The target is the DivIVA domain repeat protein from Rothia.

Target sequence: MASTTHGGGFARAGETEPGYKRSEVDRLFTRLAEDYEKLSGAAELPEDLYTSRRIRQVVFREEPGGYQLDVVDRALEKIEERFAKLERSRYIEAYGLDNWERSLVETGELLAGRLERPAGERFRRPSKRRHMGYFVGDVDAICDRVYAQLNSEEPLDPSVVRHAKFRPASGTVSYEESQVDAFLDRCIELLQDLL

Starting minibinder sequence: SDEPIILEEPGDVYETEVTVPDPEGELRTYDVTLTQIDEDFLILKVQLPDGSKLSSIIVPGPTQDQLEEIVESLVRLAAQ

Predicted starting complex, target first:
């Protein structure tokens, strides 16, 4: 099937192939256009504004013949990056460049505190031993990569974290998923802000 | 069928009209603007008869036919 843009500018999957539900994608991109204008202006922001962080958390239902998954995902990455830059610009305008840079250093030091913990000891175990979590070995490997990037031993590359996959595990060889997800999201945010 | 509409620099604006069926099937003409935000996306705005506007973010380089499809879809979605 030839890749063509339809509704919202996204190519469709084949009629029987899963894609993102078009109405949900279209509704989000309408809202993001409105919120982009608010971020670009000087006015106070509503509490329910989409932020770069919230955009990273978006999930769509799927439907046959919906929008191609990778096309929408790529667009969301680009829009998330643009929202992050606008958020940074508003912060700098409000608090100054020195405060922005200080906040990045402080965030880096807080993240480093967890990253410096011994392997297997960086996060808590799932609240119940039978609950599935992430295999500590896979998470620790990504944490080691993040630490190396923050210490200039590797190039800054948030995609290492964005695309990481973790095997499921339980018990003493697992980390609680929610704690890991929240921490690594902060890592992506910091690495993106340092680029 | 149509040539892609290309805006060159951030802030560039392109204005056009599209005529598409409304949610009830009646052909309606809408004023449409495209604003280039960066190399990766445009802001689309559709002026509605009641004075309000619909907005969306779209991929750069739409043809007129693609704009018609997008506008028809947005108007239908807004009516729900």
């Amino acid at each position: 099937m030839a890749s063509t843009t339809h509704g919202g500018g996204f190519a469709r999957a084949g009629e029987t192939e899963p894609g993102y539900k078009r109405s949900e994608v279209d509704r989000l991109f309408t809202r993001l256009a409105e919120d982009y204008e608010k971020l670009s202006g000087a006015a106070e922001l509503p509490e329910d504004l989409y932020t770069s962080r919230r955009i990273r958390q978006v999930v769509f239902r799927e439907e046959p013949g919906g929008y191609q998954l990778d096309v929408v995902d790529r667009a969301l990455e680009k829009i998330e990056e643009r929202f992050a830059k606008l958020e940074r610009s508003r912060y700098i305008e409000a608090y100054g460049l020195d405060n922005w840079e200080r906040s990045l250093v402080e965030t880096g030091e807080l993240l480093a505190g967890r990253l410096e913990r011994p392997a297997g000891e960086r996060f808590r175990r799932p609240s119940k031993r039978r609950h599935m979590g992430y295999f500590v070995g896979d998470v620790d490997a990504i944490c080691d990569r993040v630490y190396a990037q923050l210490n200039s031993e590797e190039p800054l590359d948030p995609s290492v974290v964005r695309h990481a996959k973790f095997r499921p595990a339980s018990g003493t060889v697992s980390y609680e998923e929610s704690q890991v997800d929240a921490f690594l999201d902060r890592c992506i945010e910091l690495l993106q802000d340092l680029l | 069928s149509d040539e892609p509409i290309i805006l060159e620099e951030p802030g560039d604006v392109y204005e056009t009209e599209v005529t598409v069926p409304d949610p009830e099937g009646e052909l309606r003409t809408y004023d449409v603007t495209l604003t280039q935000i960066d190399e990766d996306f445009l802001i689309l705005k559709v002026q509605l008869p009641d004075g309000s506007k619909l907005s969306s973010i779209i991929v750069p380089g739409p043809t007129q036919d693609q704009l018609e499809e997008i506008v028809e879809s947005l108007v239908r979605l807004a009516a729900q």

All structures and effects on binding described here are computed, and none has been tested by experiment.

What does I57W do to a binder strand residue that rests against the target's F29, L32, A33 and I79?

Prediction: Computed binding goes down, and the starting design remains the incumbent. Tryptophan keeps those partners, reaches target Y36 and R82, and hydrogen-bonds to the L32 backbone. However, binder I37, I43 and S55 lose contacts, suggesting that the large ring fits at its neighbors' expense.

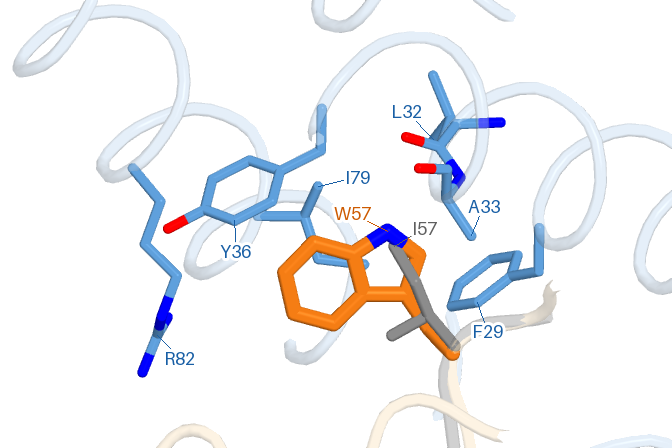
I57W, with the old side chain in gray, the new one in orange, and target F29, L32, A33, Y36, I79 and R82 in blue. Dashes in these pictures mark polar contacts in a single prediction; the text follows the consensus of the predictions, so the two can differ.

Binder I43 touches target A33, binder Q66 hydrogen-bonds to the target's T5 backbone, and binder E69 has no consistent partner. How does I43V+Q66P+E69I fare?

Prediction: The calculation strongly disfavors it and cannot place the binder reliably. Proline may disrupt the binder's helix, although its effect cannot be separated from the other changes.

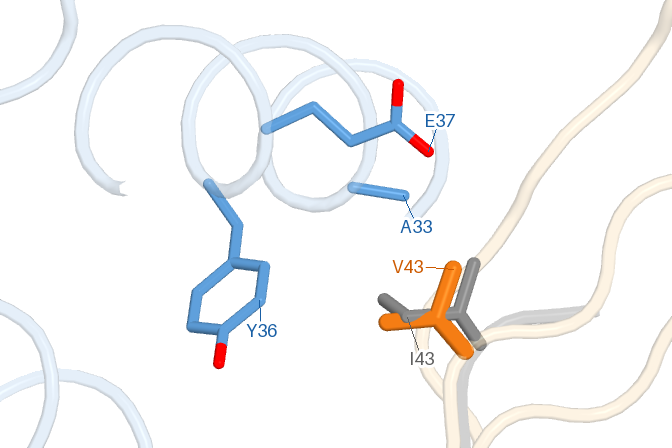
I43V, shown with target A33, Y36 and E37.

Binder S56 only grazes the target's F29, T30 and A33. What follows from S56G?

Prediction: The change is predicted to impair binding. Glycine grazes the same residues, while contacts elsewhere are both gained and lost. They offer no clear explanation, but glycine's flexibility may make the strand less stable.

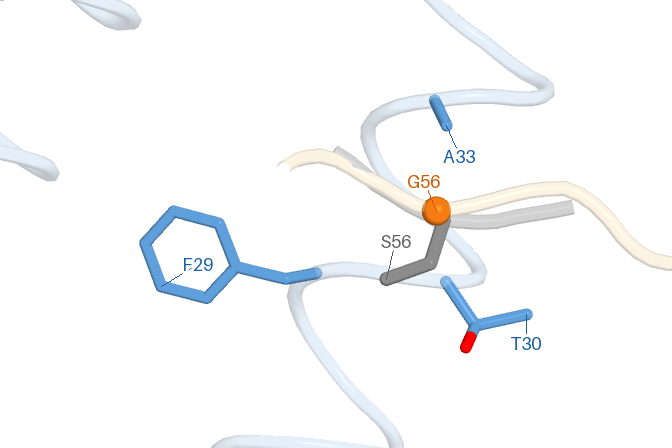
S56G beside target F29, T30 and A33.

What about F41Y+K45M+L77P, where the binder's phenylalanine touches target I79, its lysine pairs with target E37, and its leucine lies against target D26 and R27?

Prediction: There is a large predicted loss, with no dependable model of the complex. Methionine cannot keep the salt bridge, and proline probably disturbs the helix, but any of the changes could contribute.

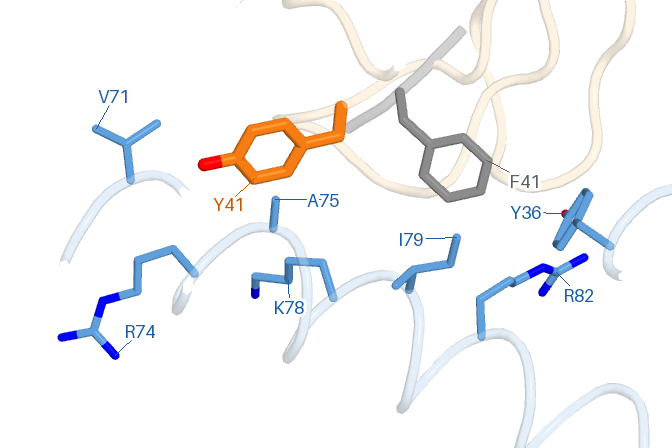
F41Y among target Y36, V71, R74, A75, K78, I79 and R82.

The binder's terminal Q80 makes only glancing contact with target R27. What is the effect of Q80D?

Prediction: Computed binding is essentially unchanged, and the incumbent stays. Aspartate finds no lasting partner, perhaps because the chain end is too mobile to hold a salt bridge. Binder Q66 also loses its bond to target T5, at no evident cost.

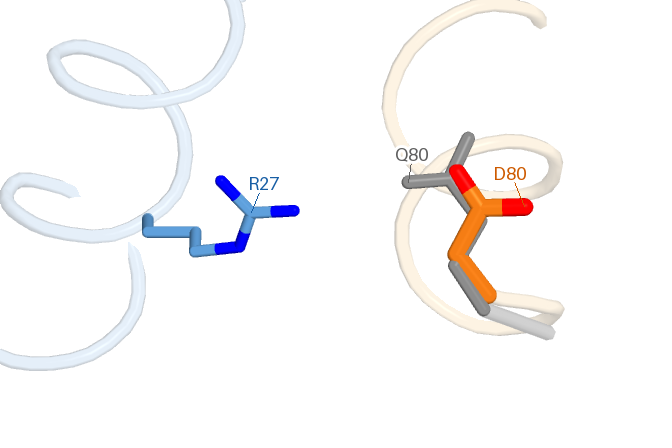
Q80D, shown with target R27.

How does F41Y behave alone, adding a hydroxyl to the binder ring that touches target I79?

Prediction: It is disfavored by the calculation, though less than the combination that included it. Tyrosine contacts target A75 and K78 in place of I79, and binder I43 moves from target A33 to Y36. The polar hydroxyl may keep the ring from settling against the nonpolar I79.

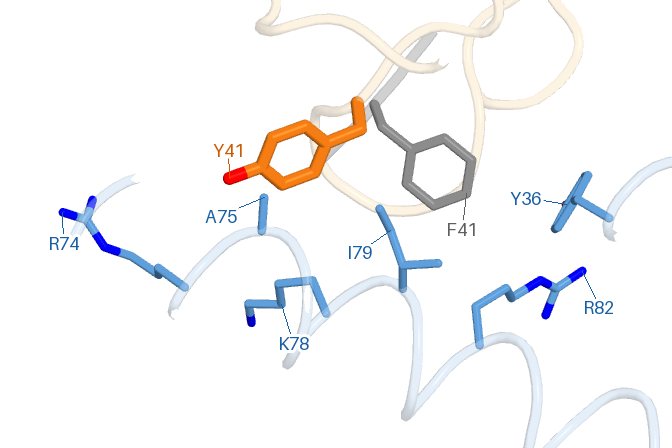
F41Y with target Y36, R74, A75, K78, I79 and R82.

Binder I58 lies against G8 in the target's glycine-rich loop. What happens with I58Y?

Prediction: Modeled binding weakens. Tyrosine meets target G9 instead, and the binder shifts, bringing its V59 against target K78 and I79. The larger ring may be hard to accommodate in the original orientation.

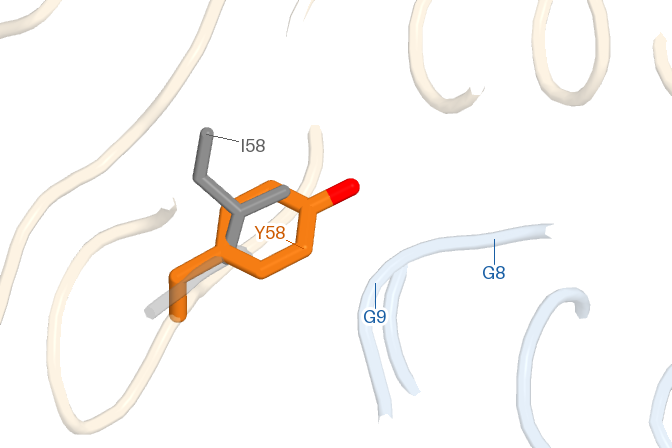
I58Y next to target G8 and G9.

What does S55Y do where the binder's serine makes a backbone hydrogen bond to target T30?

Prediction: The result is a predicted loss. Tyrosine leans on target E34, and the bond to T30 disappears, as does that between binder Q66 and target T5. Added bulk probably hinders the strand's close approach.

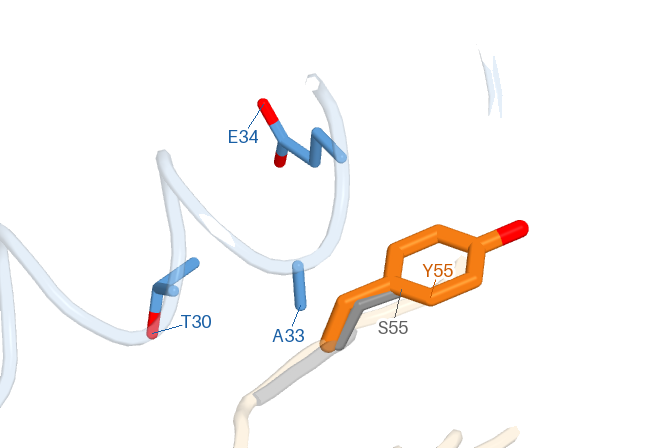
S55Y alongside target T30, A33 and E34.

Q66, in the binder's helix, hydrogen-bonds to the backbone of target T5. How does Q66E compare?

Prediction: Computed binding goes up, and this design becomes the incumbent. Glutamate bonds to the backbone of target G7 instead. Its carboxylate is a good acceptor for a backbone NH, which may help secure this flexible loop.

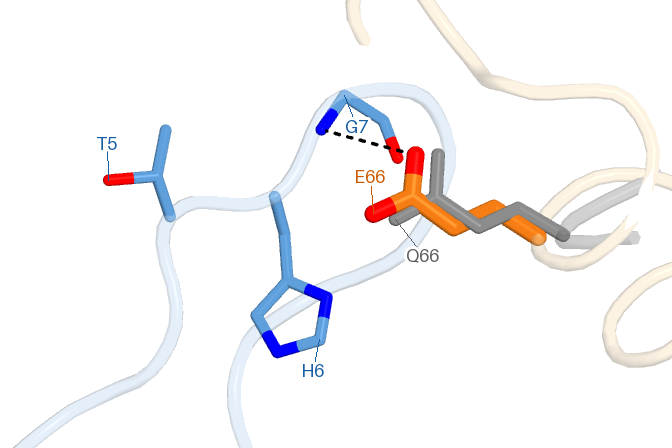
Q66E with target T5, H6 and G7.

Binder K45 forms a salt bridge with target E37, binder I58 touches target G8, and binder L74 brushes target T30. What comes of K45D+I58V+L74W?

Prediction: Computed binding falls sharply. The binder shifts, and its V58 pairs backbones with target F29 while touching L32 and A33. The tryptophan still only brushes T30, the aspartate has no steady partner, and binder D38 loses a salt bridge with target R82. Lost charge pairing plausibly outweighs the new contacts, though no change is isolated.

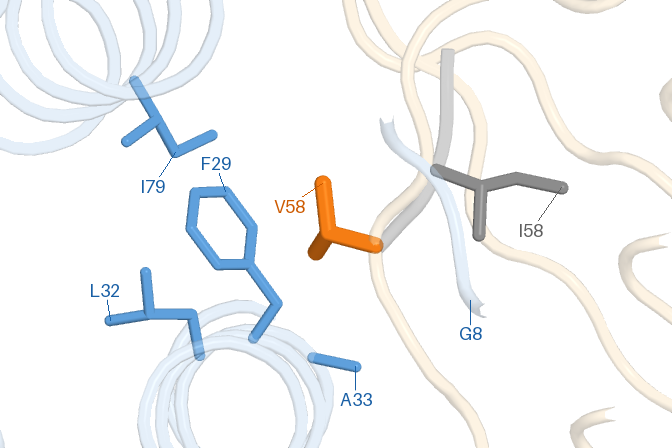
I58V amid target G8, F29, L32, A33 and I79.

What if L77E puts a charge where the binder's leucine rests on target D26 and R27?

Prediction: This is predicted to impair binding. Glutamate forms a salt bridge with R27, but the leucine's packing goes, along with the bond from binder S55 to target T30. Repulsion from target D26 may also offset the new attraction.

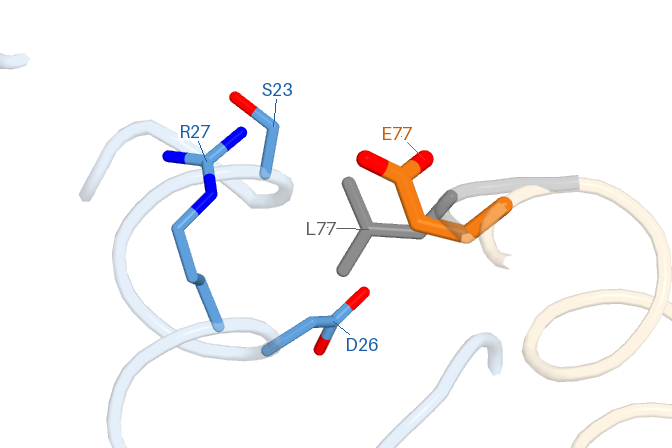
L77E near target S23, D26 and R27.

How does S55T fare, adding a methyl group to the binder serine that has a backbone hydrogen bond to target T30?

Prediction: The calculation disfavors it. Threonine touches target A33 but gives up the hydrogen bond. Tyrosine lost it too, so this binding arrangement seems to leave little room beyond serine.

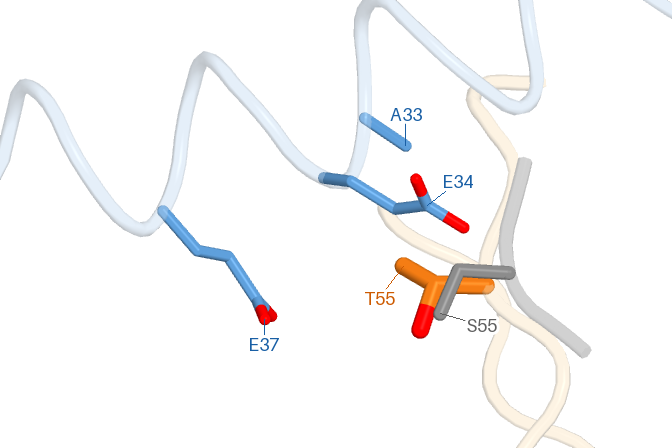
S55T beside target A33, E34 and E37.

The incumbent's E66 hydrogen-bonds to the backbone of target G7. What does E66N bring?

Prediction: It is predicted to improve binding and is carried forward. Asparagine touches target H6 and bonds to the G8 backbone. The binder repositions, its I58 pairing backbones with target F29, while its D38 salt bridge and S55 hydrogen bond are lost. Negative charge is apparently unnecessary at binder position 66, where the geometry of bonding to the loop may matter more.

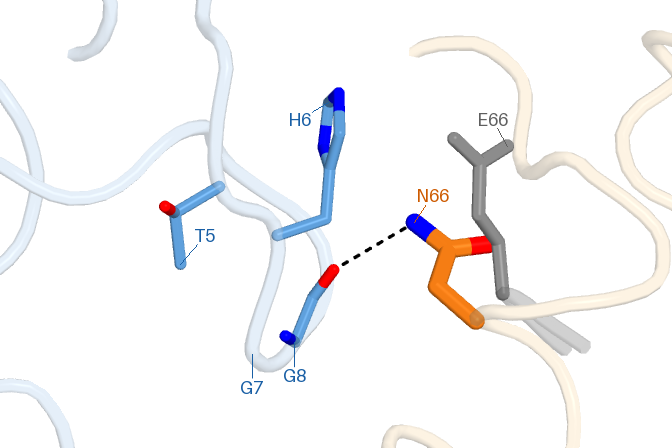
E66N with target T5, H6, G7 and G8.

Binder I43 now contacts target Y36, binder I57 meets target D26, F29 and T30, and binder I70 covers target G8 and G9. What is expected of I43V+I57L+I70M?

Prediction: The design is strongly disfavored by the calculation. Valine loses Y36, and methionine keeps only G8. The binder moves, so that its L57 takes over the F29 backbone pairing from its I58 and touches target L32, A33 and I79. The binder's D38 and S55 interactions return, so the contacts do not readily explain so large a drop, though shortening I43 may contribute.

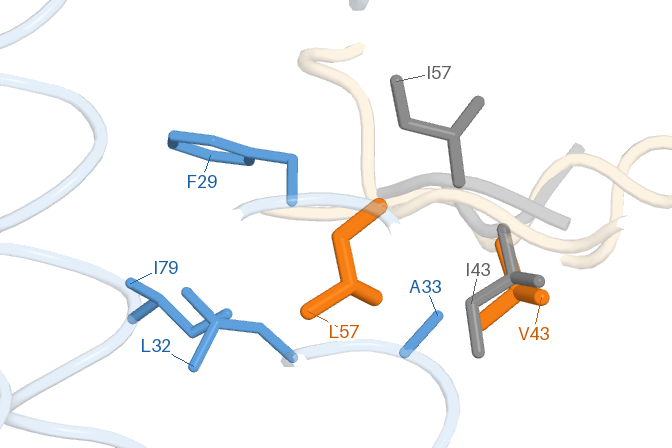
I57L and I43V with target F29, L32, A33 and I79, the old binder superimposed on the new pose.

What about V59L+I70M+S73N, where the binder's valine skims target G9, its isoleucine lies on target G8 and G9, and its serine scarcely reaches target G7 and D26?

Prediction: A predicted gain makes this the new incumbent. Leucine pairs backbones with target G8 and nestles against G8 and F10, methionine touches G8, and asparagine hydrogen-bonds to target D26. The binder shifts, and its I57 now makes the backbone bond to target F29. A better hold on both loop and helix is a likely reason, but the credit belongs to the changes as a set.

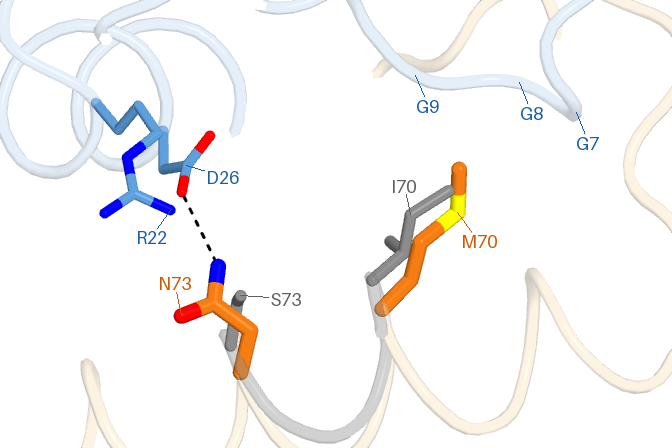
I70M and S73N with target G7, G8, G9, R22 and D26.

Binder D40 forms a salt bridge with target K78, binder S56 lightly contacts target F29, T30 and A33, and binder L77 rests on target D26. How does D40Y+S56Y+L77R compare?

Prediction: Computed binding goes down. Binder Y40 touches K78 without the charge pairing. Binder Y56 lies against target D26, F29 and T30 and hydrogen-bonds to D26, which also gains a salt bridge from binder R77. Meanwhile, binder N73 loses D26 and binder L74 loses T30, so the new interactions may displace better ones.

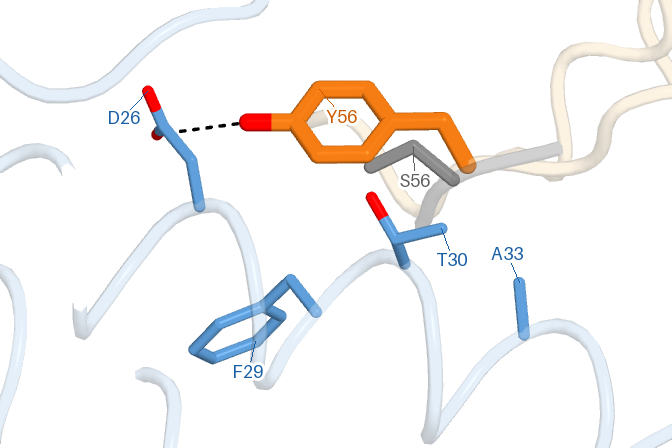
S56Y alongside target D26, F29, T30 and A33.

What does F41M+I43T+Q80E do, given that the binder's phenylalanine contacts target A75, K78 and I79, its isoleucine touches target Y36, and its glutamine hydrogen-bonds to target R27?

Prediction: The predicted loss is large. Methionine keeps K78 and I79 but loses A75, threonine hardly reaches Y36, and glutamate forms a salt bridge with R27. Poorer hydrophobic packing at binder positions 41 and 43 probably outweighs the new charge pair, though the individual effects are unresolved.

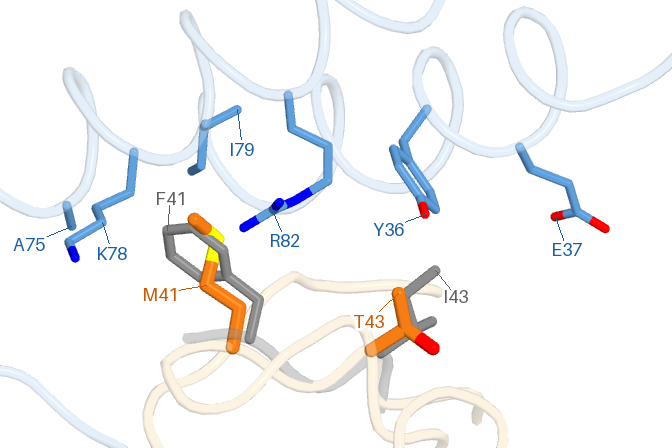
F41M and I43T among target Y36, E37, A75, K78, I79 and R82.

Which design comes out best overall?

It is the incumbent carrying V59L+Q66N+I70M+S73N relative to the start. It is predicted to bind far better than the starting design, and its interface is modeled with confidence.

Final sequence: SDEPIILEEPGDVYETEVTVPDPEGELRTYDVTLTQIDEDFLILKVQLPDGSKLSSIILPGPTQDNLEEMVENLVRLAAQ

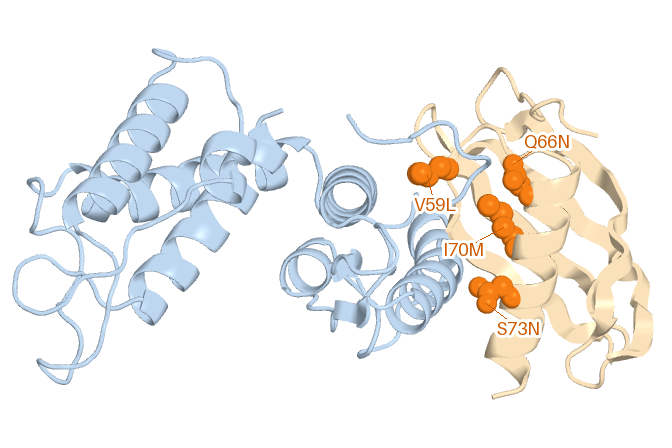
The whole final complex, with the target in pale blue, the binder in pale orange, and side chains that differ from the start as orange spheres.

What does this target want from a binder?

The predictions favor a closely fitted hydrophobic center on the binder's strands. Binder I57 sits against target F29, L32, A33 and I79 and pairs backbones with F29. Binder F41 covers target A75, K78 and I79, while binder I37 and I43 meet target Y36. Complementary charges surround this patch, with binder D38, D40 and K45 pairing with target R82, K78 and E37, respectively.

The predicted gains all involve the target's glycine-rich loop. The favored binder offers it a short polar side chain at position 66 and nonpolar ones at 59 and 70, with L59 also bonding through its backbone. In the final model, binder N66 touches target G7 without its earlier hydrogen bond. Along the target's helix, the binder's amides N73 and Q80 bond to target D26 and R27, and its L74 and L77 rest on target T30 and D26. Binder L59, M70 and N73 are supported only as a group.

The calculations argue against bulky aromatics at binder positions 57 and 58, a hydroxyl on F41, larger residues at 55, glycine at 56 and glutamate at 77. Designs that shorten I43, replace K45 or put proline in the helix all show large predicted losses, though always alongside other changes. An added contact or salt bridge is a poor guide by itself, because computed binding often falls when it comes at the cost of existing packing.